# Side-chain swaps in a minibinder against YbgC

The starting design is a 64-residue minibinder that lays two helices against its target, the acyl-CoA thioester hydrolase YbgC from Planctomycetota. Every structure and binding verdict here comes from computation, not measurement.

Target: MDGTSPESIELPHRHRIRVRYAETDQMGRVHHANYLLYLEEARTTMMEQLGWPYDELERSGLGLVVRSTDLRYRAAGFYGDRLVVETVVASIRGASVELSYAVRRESNGERLATAGTQLACVNLRSDPPAVQMLPEGLRRAFEACRGEL

Starting design: NSQIDYLKLLLLWLKRSKDPKKRERLIREIKLKSFFTSKDIGKDKELREEFDKVKKEFEEFVAQ

Here is the predicted structure of the unmutated complex.
């Protein structure tokens, strides 16, 4: 088995999270803001598995900035839940990518939230920072993850 | 405004983070997001006031 194929992953990408007490309110429900954190962890993990760790992208002088977010809550998540964040690439443009997400409770498959994010590639070394084309390798990695949830 | 709301969340995560490397990353992210948010909201008076409040809170937190 060749261990040098980080550019392909199973789709949709699945990232597992265990809900922690600090992420819940007094009733044990996941505070809605934490779903955005779960999305960030999922996309960062997906990029890492594609061979594009975000910290290495930043060291090369590039970043991804969230330009818009659409997040819809379907059902409550609770302390102790194990969640799966499913991620696909919904669309790609020259300097931007749109990701789609579903957050599910692993135990019963219930969809707790759905979301989309639009991210722009930016040059961190310019002053001021400027939108820049996605690197070819990253664009190809995102293309390989196109899908629908 | 969803962009300002996202900045508020990043600031909240920064204040809660105990890991120095995660804090450093969040500071960089907030600076970058602040720049694009400021550009996107333009001269809308209510949005400027809300943004400036978040920016001041961030700057005071980092300065300590």
């Amino acid at each position: 088995m060749d261990g040098t194929s980080p550019e392909s992953i199973e789709l949709p990408h699945r990232h597992r999270i265990r809900v922690r007490y600090a992420e819940t309110d007094q009733m044990g429900r996941v505070h809605h803001a934490n779903y955005l954190l779960y999305l960030e962890e999922a996309r960062t993990t997906m990029m890492e598995q594609l061979g594009w760790p975000y910290d290495e992208l930043e060291r090369s002088g590039l970043g991804l900035v969230v330009r818009s977010t659409d997040l819809r809550y379907r059902a409550a998540g609770f302390y102790g839940d194990r969640l799966v964040v499913e991620t696909v690439v919904a669309s790609i443009r020259g300097a931007s990518v749109e990701l789609s997400y579903a957050v599910r409770r692993e135990s019963n498959g219930e969809r707790l939230a759905t979301a989309g994010t639009q991210l722009a590639c930016v040059n961190l070394r310019s002053d001021p920072p400027a939108v820049q084309m996605l690197p070819e390798g990253l664009r190809r990695a995102f293309e390989a993850c196109r899908g629908e949830l | 405004n969803s962009q300002i709301d996202y900045l508020k969340l990043l600031l909240l995560w920064l204040k809660r983070s105990k890991d120095p490397k995660k804090r450093e990353r969040l500071i960089r992210e907030i600076k970058l997001k602040s720049f694009f948010t400021s550009k996107d909201i333009g001269k809308d008076k209510e949005l400027r006031e809300e943004f400036d409040k978040v920016k001041k809170e961030f700057e005071e937190f980092v300065a300590q």

On binder helix 1, Y6 rests on target L36 and V66, L9 on target A33, and W13 on target L37. Helix 2 sets L32, F35 and F36 against a hydrophobic patch around target V65, V122 and P129. Binder R25, R28 and D40 form salt bridges with target E40, E58 and R67, respectively.

## F35->V/F36->Y

Binder F35 covers target P128 and P129, while F36 meets target V65, V122, P129 and V131. What if the first shrinks and the second gains a hydroxyl?

Prediction: Computed binding drops sharply, leaving no reliable pose. Either swap could disturb the hydrophobic packing.

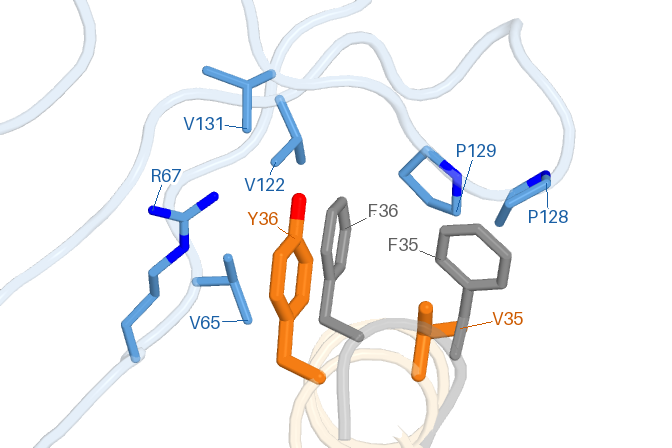
F35->V/F36->Y near target V65, V122, P128 and P129, with old side chains gray, new ones orange and target residues blue. The close-ups each come from a single predicted structure, whose polar contacts are dashed; the text follows the consensus of the predictions, so the two can differ.

## D40->L

Binder D40 pairs with target R67. How does leucine fare in its place?

Prediction: Predicted binding is greatly reduced, and the binder's placement becomes uncertain. Losing the charge that complements arginine is the likely cause.

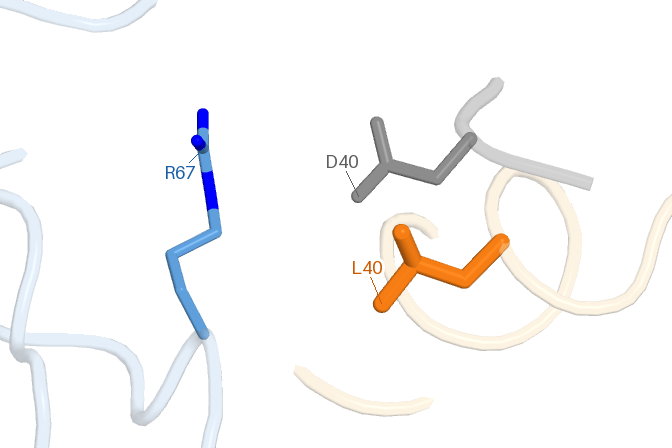
D40->L beside target R67.

## R16->N/R25->H

Binder R16 has no steady partner, whereas R25 bridges to target E40. What follows from replacing both arginines?

Prediction: The candidate underperforms in silico and has no dependable pose. The salt bridge is the likelier loss, though neither swap is tested alone.

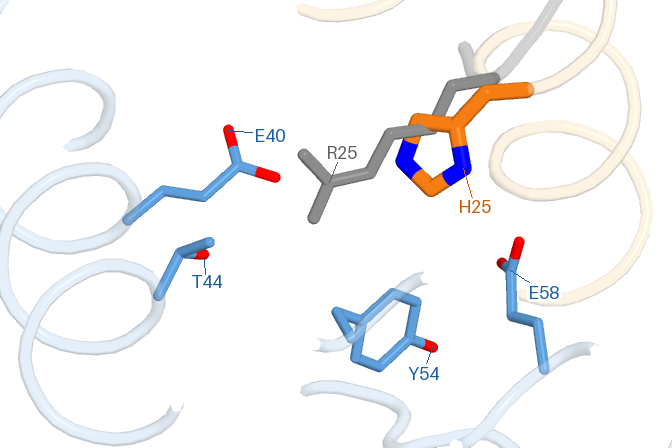
R25->H near target E40, T44, Y54 and E58.

## E29->R/D40->Y

Binder E29 sits near the like charge of target E40, and binder D40 pairs with target R67. What does reversing one charge and removing the other do?

Prediction: Computed binding goes down, with no clear docking arrangement. Giving up the salt bridge may outweigh any relief from repulsion.

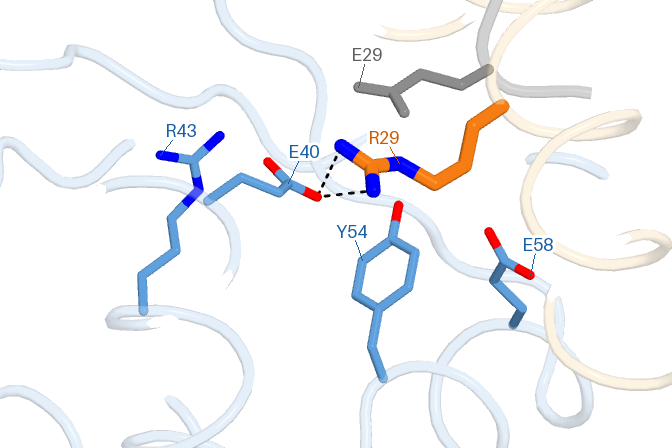
E29->R near target E40, R43, Y54 and E58.

## R25->D

Suppose binder R25, the partner of target E40, becomes aspartate. How does the complex respond?

Prediction: The swap is predicted to destabilize the complex severely, and no trustworthy pose emerges. An attraction has probably become a repulsion between two acids.

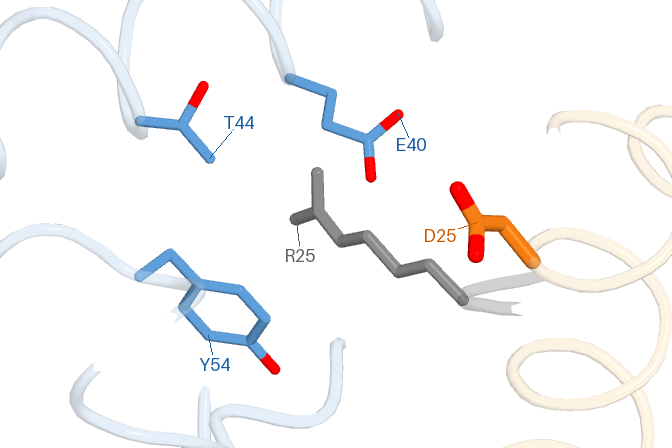
R25->D near target E40, T44 and Y54.

## F35->E

Binder F35 lies against target P128 and P129. What happens with glutamate there?

Prediction: Predicted binding is much reduced, and the binder cannot be placed with confidence. Proline rings stack well with aromatics and presumably offer a charged group little.

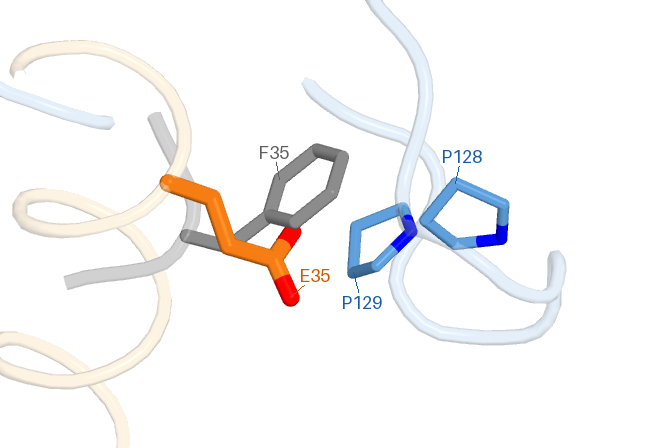
F35->E beside target P128 and P129.

## L9->A

Binder L9 touches target A33. What comes of trimming it to a methyl group?

Prediction: Computed binding goes up markedly, making this the best design so far. A9 touches target A33 and L36. New hydrogen bonds join binder Q3 to the backbone of target R67, and binder Y6 to target E40 and R43. Less bulk seems to let helix 1 settle closer.

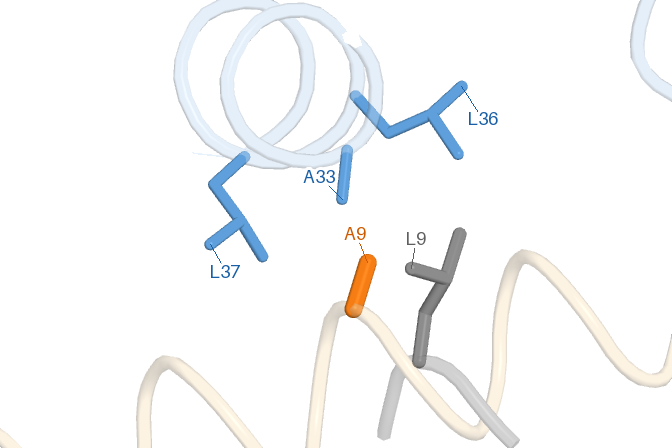
L9->A facing target A33, L36 and L37.

## E29->Q

With A9 carried forward, binder E29 still neighbors target E40. Does a neutral amide make a difference?

Prediction: Predicted binding is essentially unchanged, so E29 stays. Q29 only grazes target E40, and binder Y6 loses its hydrogen bond to that residue, perhaps offsetting the eased repulsion.

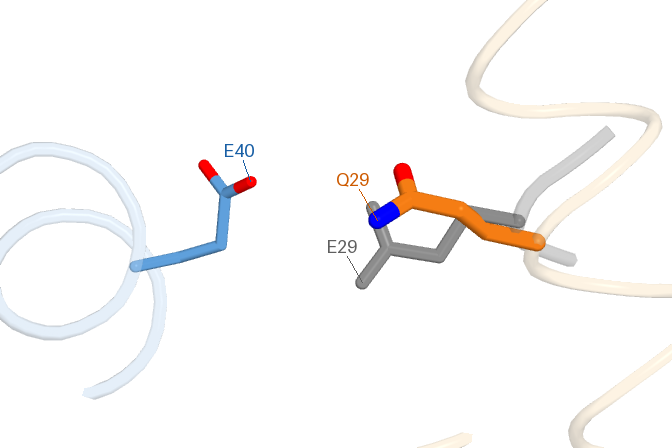
E29->Q beside target E40.

## Y6->T

Binder Y6 leans on target L36 and V66 and hydrogen-bonds to target E40 and R43. How does threonine, which also bears a hydroxyl, compare?

Prediction: It underperforms badly in silico, without a reliable pose. Threonine is probably too short to fill the ring's space.

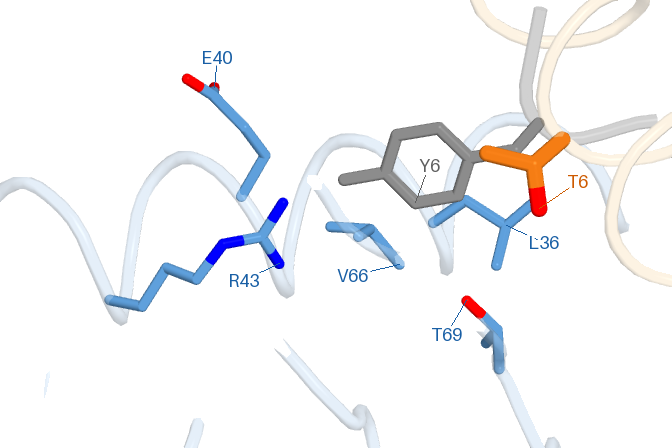
Y6->T among target L36, E40, R43 and V66.

## F36->E

Binder F36 nestles against target V65, V122 and P129. What does an acid do here?

Prediction: Computed binding falls steeply, and the pose is uncertain. Burying a charge among nonpolar groups is likely costly.

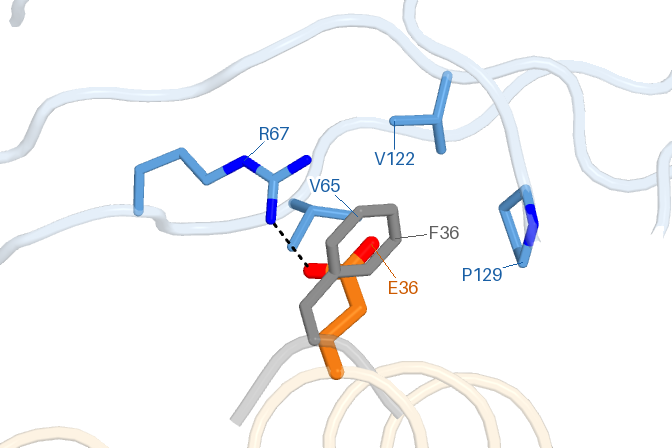
F36->E near target V65, R67, V122 and P129.

## Y6->F/F36->Y

Binder Y6 gives up the hydroxyl near target E40 and R43, while binder F36, on target V65, V122 and P129, gains one. What is the net effect?

Prediction: The pair is predicted to destabilize the complex strongly. F6 keeps its packing on target L36 and V66 but loses the hydrogen bonds. Y36 contacts target V65, R67 and V122 and hydrogen-bonds to the P129 backbone. The lost bonds or the extra polarity in the hydrophobic patch could be responsible.

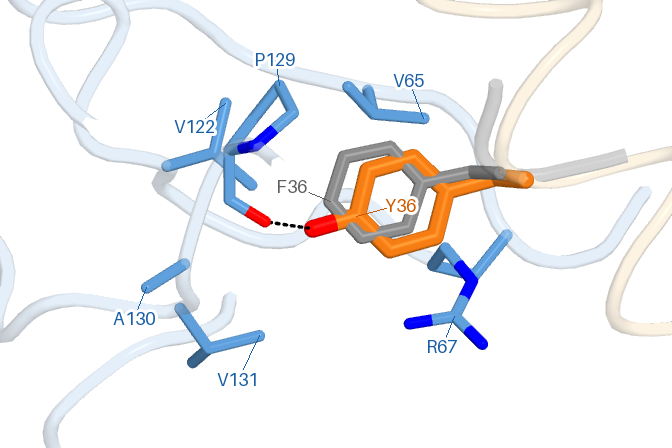
F36->Y among target V65, R67, V122 and P129.

## K33->Q

Binder K33 touches target V65 and hydrogen-bonds to the backbone of target V66. How does glutamine fare?

Prediction: Predicted binding is improved, and Q33 joins A9 in the best design so far. Q33 keeps the backbone bond and now rests on target V66. Binder F36 gains target A130, while binder Y6 loses its contact with target L36 and its bond to E40. An uncharged side chain may suit this strand, which carries target R67.

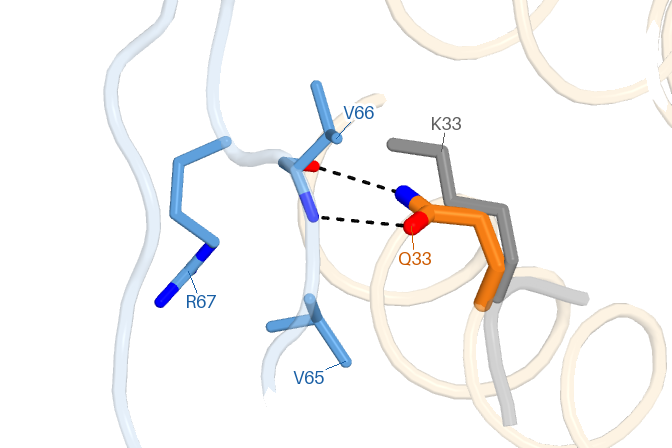
K33->Q beside target V65, V66 and R67.

## A9->I

Binder A9 now fits against target A33, L36 and L37. What does a larger, branched side chain bring?

Prediction: Computed binding goes down by a wide margin. I9 contacts target A33 and L36, and binder R16 loses a hydrogen bond to target N34. Like leucine, isoleucine probably props the helix away.

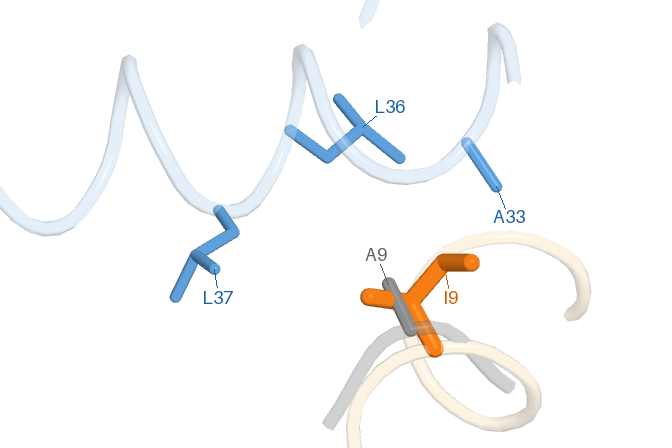
A9->I facing target A33, L36 and L37.

## Q33->L

Binder Q33 rests on target V66 and bonds to its backbone. What if it becomes leucine?

Prediction: Computed binding holds about level, and Q33 is retained. L33 lies on target V65, binder Q3 bonds to the target V66 backbone, and binder Y6 regains target L36 and E40. These contacts may compensate for the missing amide.

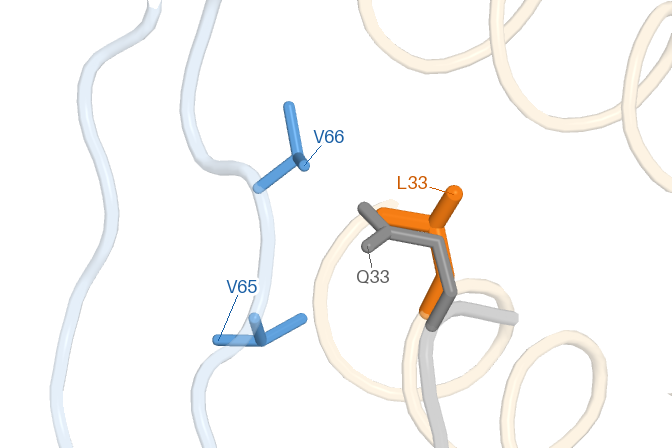
Q33->L beside target V65 and V66.

## R28->Y

Binder R28 forms a salt bridge with target E58. Where does tyrosine leave the design?

Prediction: Predicted binding is sharply reduced. Y28 merely brushes target E58 and L124, and binder R25 switches from target E40 to E58. One arginine apparently cannot serve both acids.

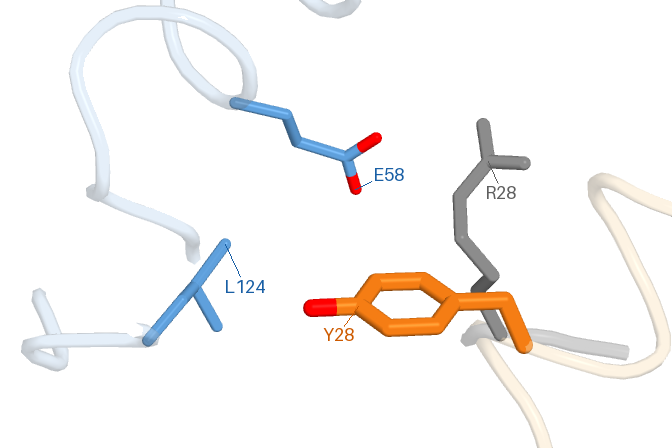
R28->Y near target E58 and L124.

## Y6->F/F35->Y

Binder Y6 touches target V66 and bonds to target R43, while binder F35 covers target P128 and P129. What if they trade ring types?

Prediction: The candidate outperforms the best design so far in silico, and both swaps are kept. F6 stays on target V66 without the hydrogen bond, and Y35 stays on the prolines. These contacts do not explain the gain, and neither swap can take sole credit. Still, the result suggests that F36->Y was the liability in the earlier pairing with Y6->F.

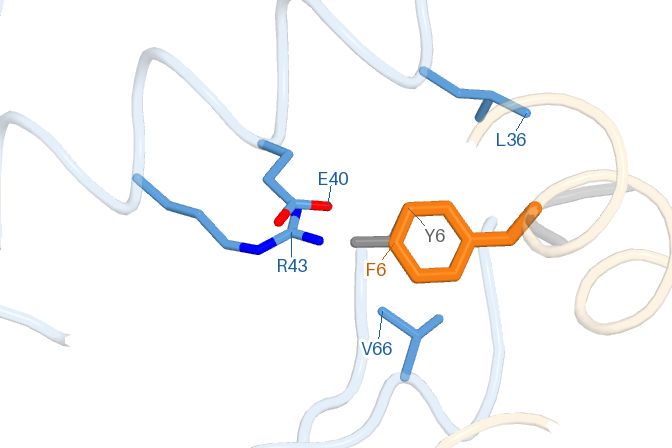
Y6->F among target L36, E40, R43 and V66.

## What this target wants

The best design overall carries Y6->F/L9->A/K33->Q/F35->Y, and its predicted binding is greatly improved over the start, with a confidently modelled interface.

Final design: NSQIDFLKALLLWLKRSKDPKKRERLIREIKLQSYFTSKDIGKDKELREEFDKVKKEFEEFVAQ

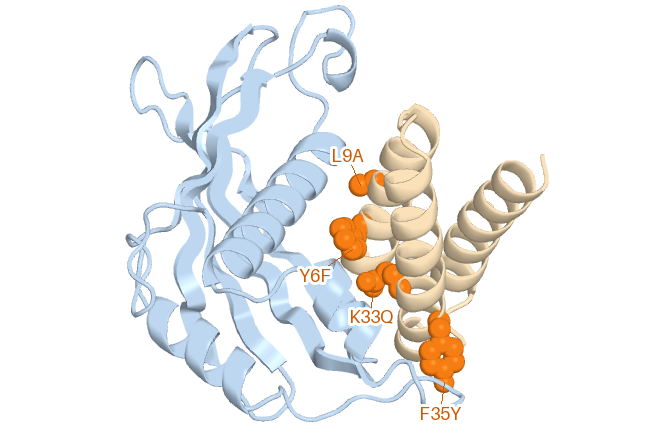
The final complex, with the target pale blue, the binder pale orange and side chains that differ from the start as orange spheres.

On binder helix 1, the predictions favor an aromatic ring at position 6 against target V66, and a small alanine at 9 against target A33, L36 and L37. On helix 2, they favor an aromatic at 35 over the target prolines, phenylalanine at 36 in the hydrophobic patch, and uncharged glutamine or leucine at 33. Binder W13 and L32 also supply packing, though neither is varied.

The predictions also favor keeping binder R25, R28 and D40 opposite target E40, E58 and R67, while neutralizing binder E29 makes little difference. They argue against breaking those salt bridges, adding bulk at 9, removing the ring at 6, placing acids at 35 or 36, and probably adding a hydroxyl at 36.